# Mutating a minibinder against an Alteromonadales DUF3224 protein

The target was a DUF3224 domain-containing protein from Alteromonadales.

Target sequence: MEHQGSFSIQKWDEDVLTERGEGVKTTQAIIKQAYEGAMAGGSEVAFLMSYQSSAQAVFTGFESFVGAINGLRGSVTFQHSGRFDNGIASSEFVSIPASTTGELSGKHITGRFTSGEAGIARYEISVSS

Starting binder sequence: RSYYEERAALAELQRKKAALAAELEEMQREGATLDEVRALFRRAERVEAEVNELVKGSDGENFDDILDFKFEFAMFLGEIDAFRDAVRAAQ

The predicted pose of the binder on its target:
Amino acid sequence: MEHQGSFSIQKWDEDVLTERGEGVKTTQAIIKQAYEGAMAGGSEVAFLMSYQSSAQAVFTGFESFVGAINGLRGSVTFQHSGRFDNGIASSEFVSIPASTTGELSGKHITGRFTSGEAGIARYEISVSS
Amino acid sequence: RSYYEERAALAELQRKKAALAAELEEMQREGATLDEVRALFRRAERVEAEVNELVKGSDGENFDDILDFKFEFAMFLGEIDAFRDAVRAAQ
Repeated sequence: MEHQGSFSIQKWDEDVLTERGEGVKTTQAIIKQAYEGAMAGGSEVAFLMSYQSSAQAVFTGFESFVGAINGLRGSVTFQHSGRFDNGIASSEFVSIPASTTGELSGKHITGRFTSGEAGIARYEISVSS
Repeated sequence: RSYYEERAALAELQRKKAALAAELEEMQREGATLDEVRALFRRAERVEAEVNELVKGSDGENFDDILDFKFEFAMFLGEIDAFRDAVRAAQ
């Protein structure tokens, strides 16, 4: 089965929540993503970002995905833990229990992504029951 | 915001980045005080705010270019951070 793919950024709305100078800040980022590969569909992401400097941050938040995963249609919420380092984002994510719907009901999904150029990221997932 | 307005806004921000980059390069060659690097950083932060506003307002043909510039600008801010840290360590 296909276990990987890519997603592209469709919208990125980031607002500063707190600011302490020299790039130390917290923000909220609302991001829309379009998926190809093992996951096909779209998602909306809400991240809280904690910047230690202008180019280095850790982030956490939730992703609401709607579409198909390995051809199974439904929706799921993922919880993310990630980092941003000089323009490269990476994250590990896991499906929230009981957030799956449709043909995804009862599935457990874990994965990771690493961003690349032009707002495109590569991801890998594992699906279990 | 029209296609042409977005192109003009992006070009202006690119010019602002180029000017800031030229200042950084001069500081790297000739030296700078910590206060001078901090002042450069604050000016760059104001440009970053403009970049984020342009990204937020864009959902058309220019979005990919504008988003690419946002990440390019983040890398540039990282260069200023690294230089600031080097100047601080030398004092």

All structures and changes in binding were predicted by computation, and none was checked by experiment.

## Around the target's Trp12 strand and neighbouring loops

The first design changed lysine 70 to tyrosine and aspartate 81 to glutamine, both in binder helix 3. The pair was predicted to be damaging. Tyr70 hydrogen-bonded to target Trp12 and Glu14 but gave up lysine's salt bridge to Glu14. Gln81 added contacts with target Glu22 and Ser53, while binder Lys56 lost a backbone hydrogen bond to target Lys11. The new contacts may not have repaid the losses, though neither mutation could be blamed alone. The starting sequence remained the working design.

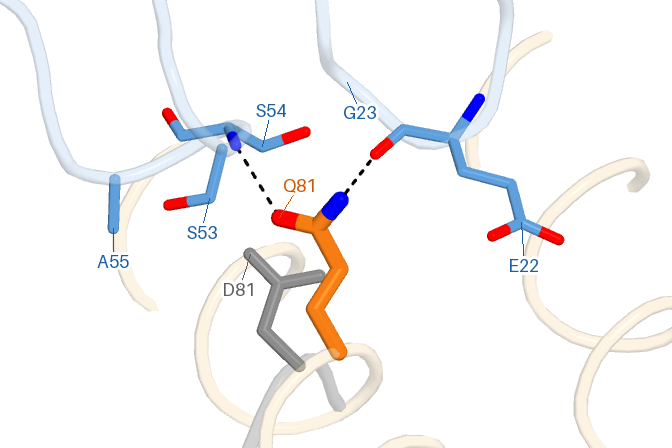
Aspartate 81 (gray) to glutamine (orange), with target Glu22, Gly23, Ser53, Ser54 and Ala55 in blue. Each close-up shows one of several predicted models, with close polar atoms joined by dashes; the text goes by what most predictions agree on, which may be fewer bonds.

Changing lysine 56 to isoleucine in helix 2 was expected to give a much weaker binder. Besides its backbone hydrogen bond, Lys56 had lain against target Asp13 and formed a salt bridge with Asp15. The mutant could not be placed reliably on the target, suggesting that this acidic stretch needed a positive partner.

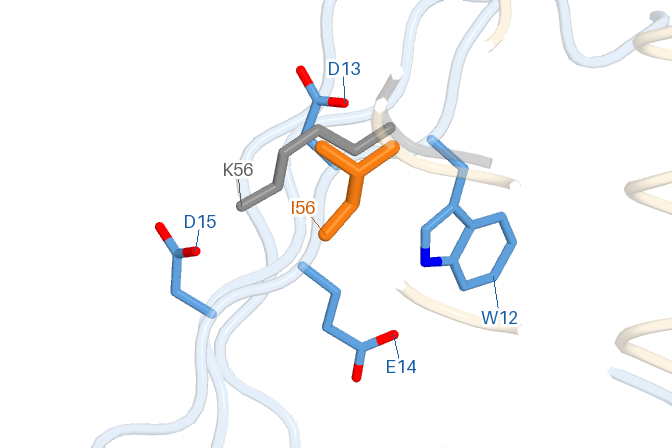
Lysine 56 to isoleucine, beside target Trp12, Asp13, Glu14 and Asp15.

Phenylalanine 41 to aspartate, also in helix 2, was predicted to be tolerated. The ring had rested on target Glu22, Gly23 and Ser54, whereas aspartate only grazed Glu22 and Ser54. That loop packing apparently contributed little. Bringing no gain, the mutation was not kept.

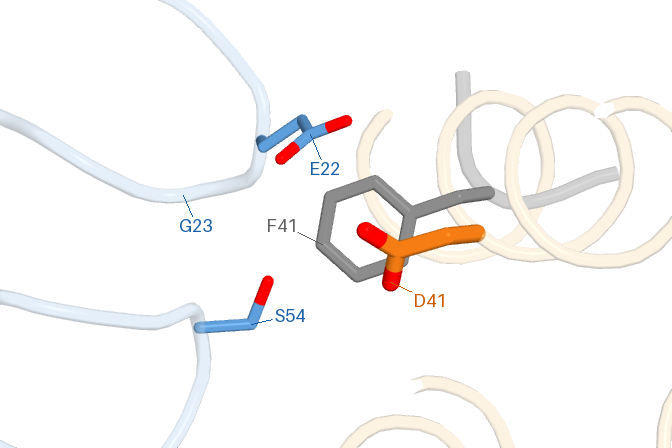
Phenylalanine 41 to aspartate, near target Glu22, Gly23 and Ser54.

A design changing phenylalanine 71 to tyrosine in helix 3 was expected to be a weaker binder. Phe71 had touched both Trp12 and Phe84 of the target, but tyrosine retained only Trp12. Its added hydroxyl may have been hard to accommodate among these aromatic side chains.

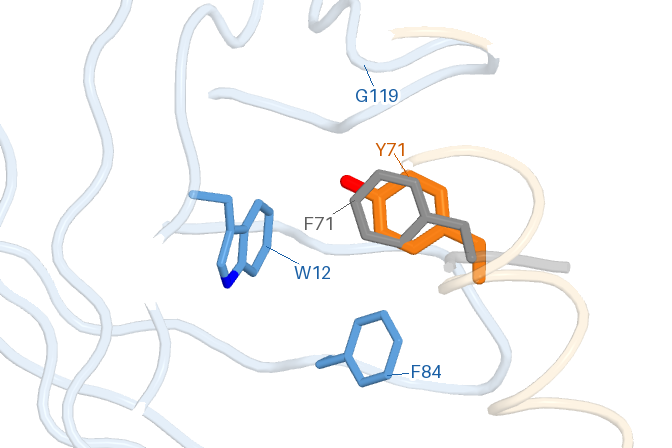
Phenylalanine 71 to tyrosine, with target Trp12, Phe84 and Gly119.

One helical turn away, leucine 67 to serine was predicted to be severely damaging. Leucine had nestled against target Ile9 and Trp12, and with serine no dependable bound arrangement emerged. A small polar side chain probably could not cover this hydrophobic patch.

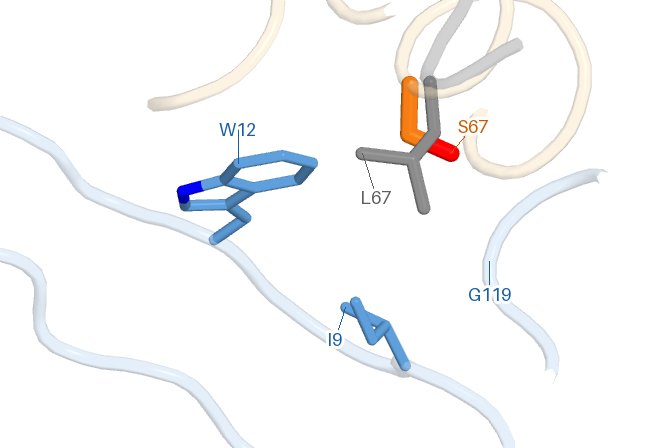
Leucine 67 to serine, facing target Ile9, Trp12 and Gly119.

Arginine 38 to histidine, in helix 2, left predicted binding about the same and was not adopted. The salt bridge to target Glu22 became a hydrogen bond, so a polar partner for that carboxylate seemed sufficient here.

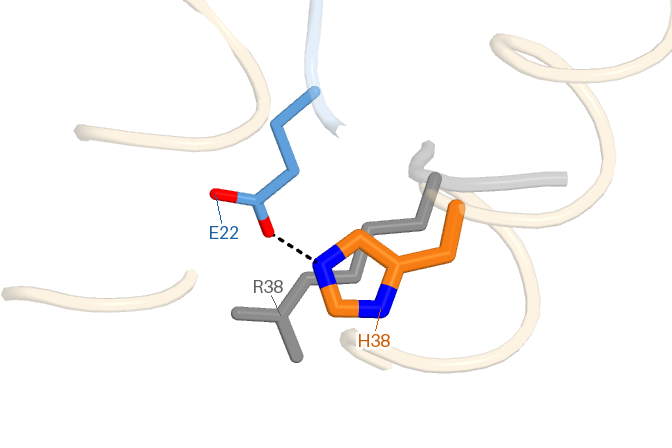
Arginine 38 to histidine, beside target Glu22.

The next design changed leucine 67 to lysine and was expected to bind more weakly. Lysine stayed against target Ile9 and hydrogen-bonded to the backbone of Ala118, but lost Trp12. Its methylene chain may have partly replaced leucine's nonpolar surface, which would explain why it fared less badly than serine.

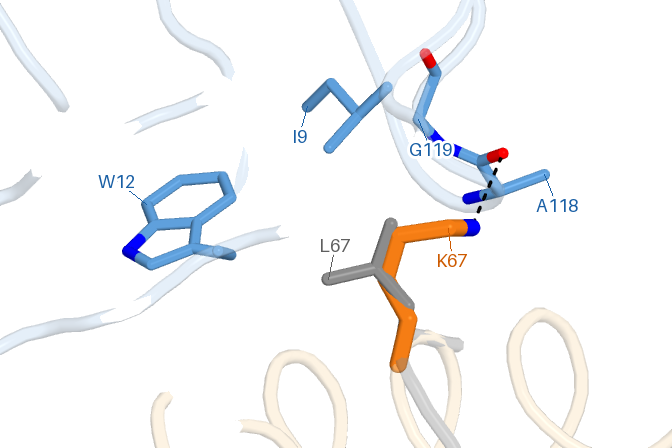
Leucine 67 to lysine, with target Ile9, Trp12, Ala118 and Gly119.

Valine 55 to isoleucine, in helix 2, was predicted to be tolerated. Both branched side chains leaned on target Trp12, and the extra carbon found no new partner. The working design was still the starting sequence.

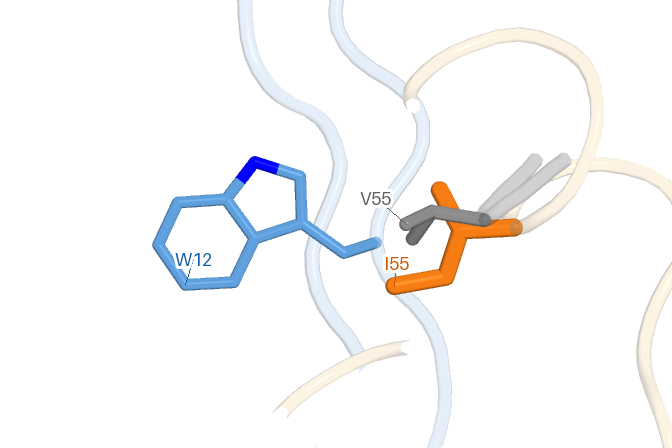
Valine 55 to isoleucine, against target Trp12.

## The target's Glu22 and Ser54 loops

Glutamate 45 to isoleucine in helix 2 was combined with aspartate 81 to glutamate in helix 3. Together they were predicted to be advantageous, and both entered the working design. Ile45 removed a negative charge near target Glu19 and rested against Glu22. Asp81 had hydrogen-bonded only to the backbone of target Ser54; the longer Glu81 kept that bond, added hydrogen bonds to the Ser53 and Ser54 side chains, and packed against both. This comparison alone could not separate the mutations' effects.

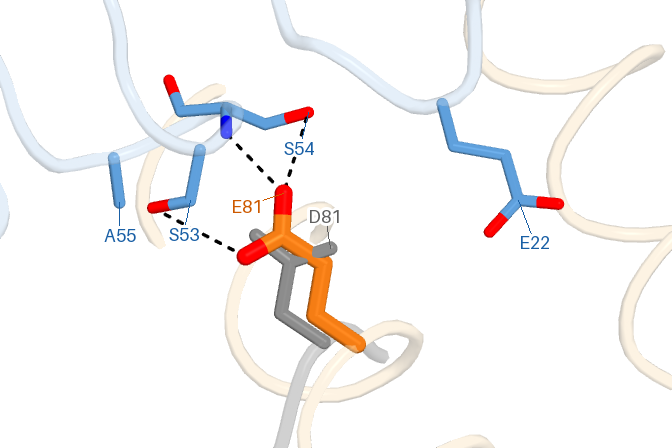
Aspartate 81 to glutamate, with target Glu22, Ser53, Ser54 and Ala55.

On this background, arginine 84 to tyrosine in helix 3 was expected to weaken binding. Arg84 formed a salt bridge with target Glu22 in the working design, whereas tyrosine made no lasting contact. The acidic loop probably favored a flexible, positive side chain, and arginine was retained.

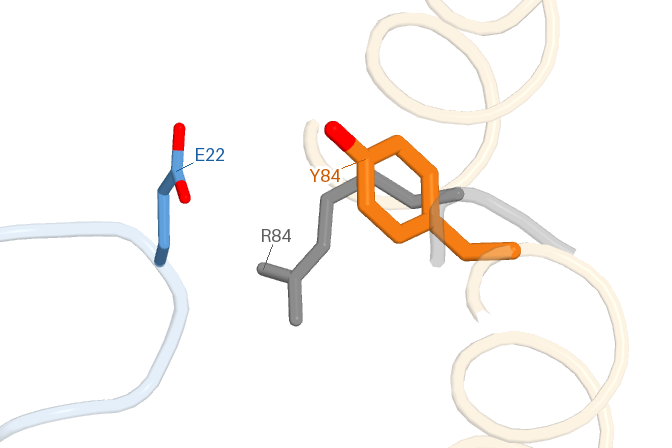
Arginine 84 to tyrosine, near target Glu22.

## The hydrophobic surface at target Ile9 and Trp12

Another design paired valine 55 to phenylalanine with phenylalanine 71 to isoleucine, and was expected to be a far weaker binder. Both original residues had contacted target Trp12, with Phe71 also reaching Phe84. The modelled complex was too uncertain to assign new contacts. Crowding at position 55, loss of the ring at 71, or both could have been responsible.

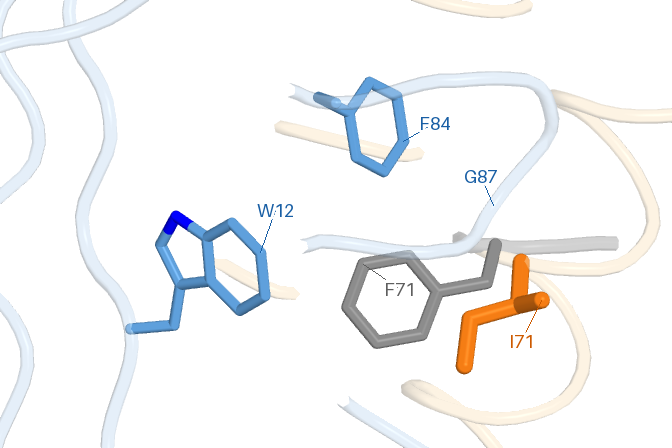
Phenylalanine 71 to isoleucine, with target Trp12, Phe84 and Gly87.

Phenylalanine 63 to methionine, in helix 3, was predicted to be damaging. The ring had spanned target Ile9, Gln10 and Lys11, while methionine reached only Lys11. A broad, flat side chain seemed to cover this strand better, and a new contact between binder Leu67 and target Gly119 did not compensate.

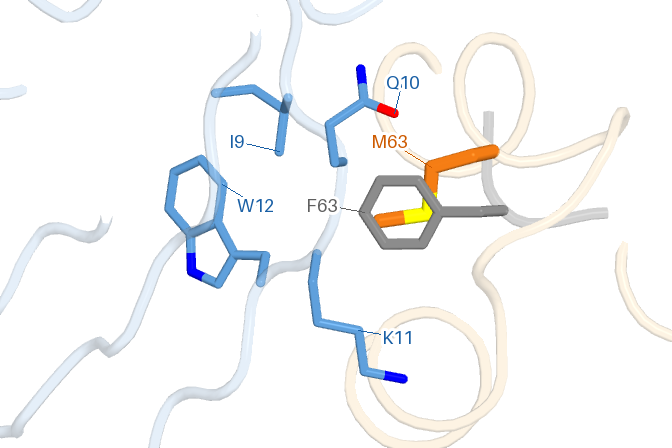
Phenylalanine 63 to methionine, along target Ile9, Gln10, Lys11 and Trp12.

## The acidic stretch from target Asp15 to Glu22

Reverting isoleucine 45 to glutamate was predicted to be advantageous and gave the new working design. Glu45 merely brushed target Gly23, where isoleucine had packed against Glu22, so its own contacts did not explain the gain. The effect may have been indirect: binder Phe41 regained target Gly23, and binder Arg84 settled against Glu22 and hydrogen-bonded to its backbone, although Glu81 lost its bond to target Ser53. Only Glu81 now differed from the start, which isolated it as the useful mutation of the earlier pair.

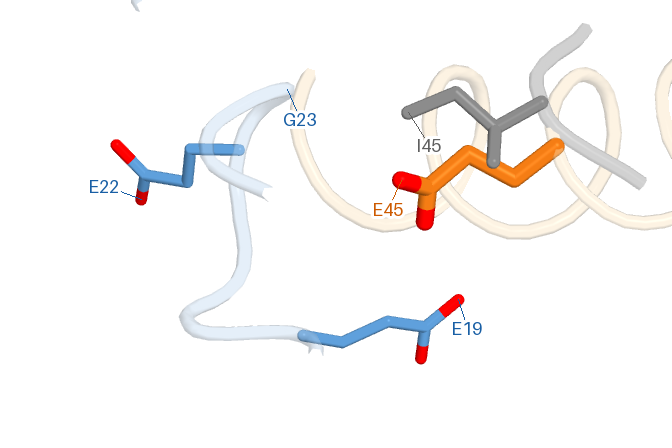
Isoleucine 45 to glutamate, near target Glu19, Glu22 and Gly23.

Arginine 38 to glutamate and glutamate 53 to serine, made together in helix 2, were predicted to be highly damaging. Ser53 removed a like charge near target Asp15 but found no stable partner. Glu38 put a negative charge beside target Glu22 in place of a salt bridge, and binder Arg84 lost its bond to that residue's backbone. Repulsion was a plausible cause, consistent with histidine being tolerated at 38, but neither mutation was tested alone.

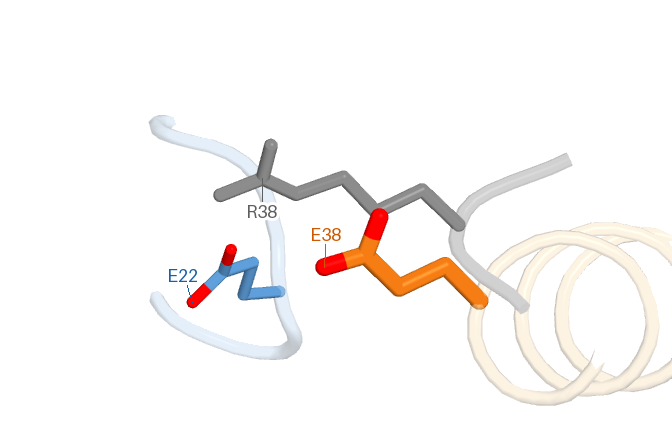
Arginine 38 to glutamate, beside target Glu22.

## The middle of binder helix 3

With alanine 74 changed to glutamine, the design was expected to be a stronger binder, and the mutation was carried forward. Alanine had scarcely reached target Ser54 and Ala55. Glutamine hydrogen-bonded to target Tyr51 and lay against Ala55 and Phe84, apparently filling unused space while giving its amide a polar partner.

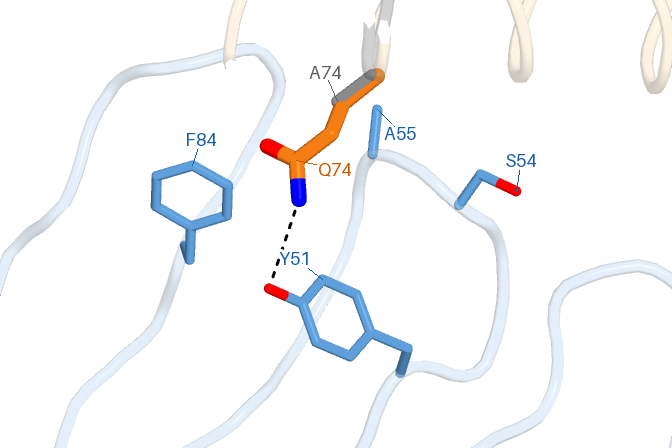
Alanine 74 to glutamine, with target Tyr51, Ser54, Ala55 and Phe84.

Leucine 67 to isoleucine was predicted to be damaging and was not kept. Isoleucine held on to target Trp12 but lost Ile9. Since the isomers differ in where they branch, shape appeared to matter here as well as hydrophobicity.

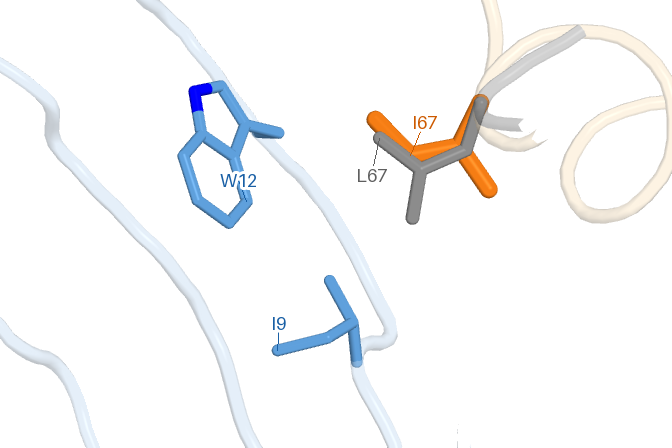
Leucine 67 to isoleucine, facing target Ile9 and Trp12.

## The whole interface

The best design carried aspartate 81 to glutamate and alanine 74 to glutamine. It was expected to be a much stronger binder than the start, and its interface was modelled with confidence.

Final binder sequence: RSYYEERAALAELQRKKAALAAELEEMQREGATLDEVRALFRRAERVEAEVNELVKGSDGENFDDILDFKFEFQMFLGEIEAFRDAVRAAQ

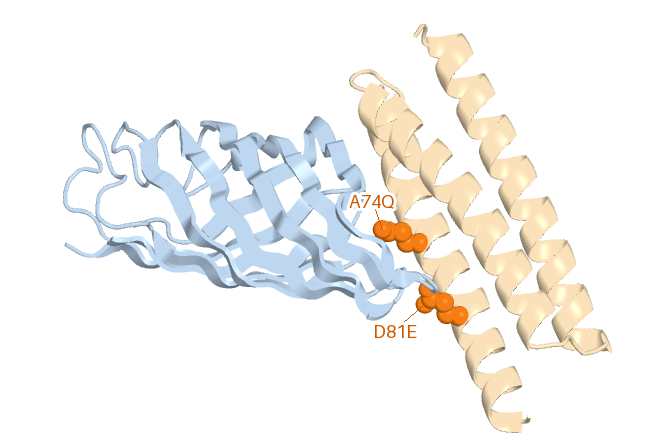
The final complex, with the target pale blue, the binder pale orange, and binder Gln74 and Glu81 as orange spheres.

The predictions favored a closely fitted nonpolar surface over target Ile9, Trp12 and Phe84, supplied by binder Phe63, Leu67 and Phe71, with valine or isoleucine at 55. They favored positive side chains facing the target's acids: Lys56 at Asp15, Arg84 at Glu22, and probably Lys70 at Glu14. Binder position 38 accepted arginine or histidine, and position 41 did not need its ring. The gains came from longer polar side chains, with Gln74 reaching target Tyr51 and Glu81 reaching Ser53 and Ser54. Changes to avoid were removing the charge at 56 or 84, altering shape or polarity at 63, 67 or 71, and, less certainly, placing an acid at 38 beside target Glu22.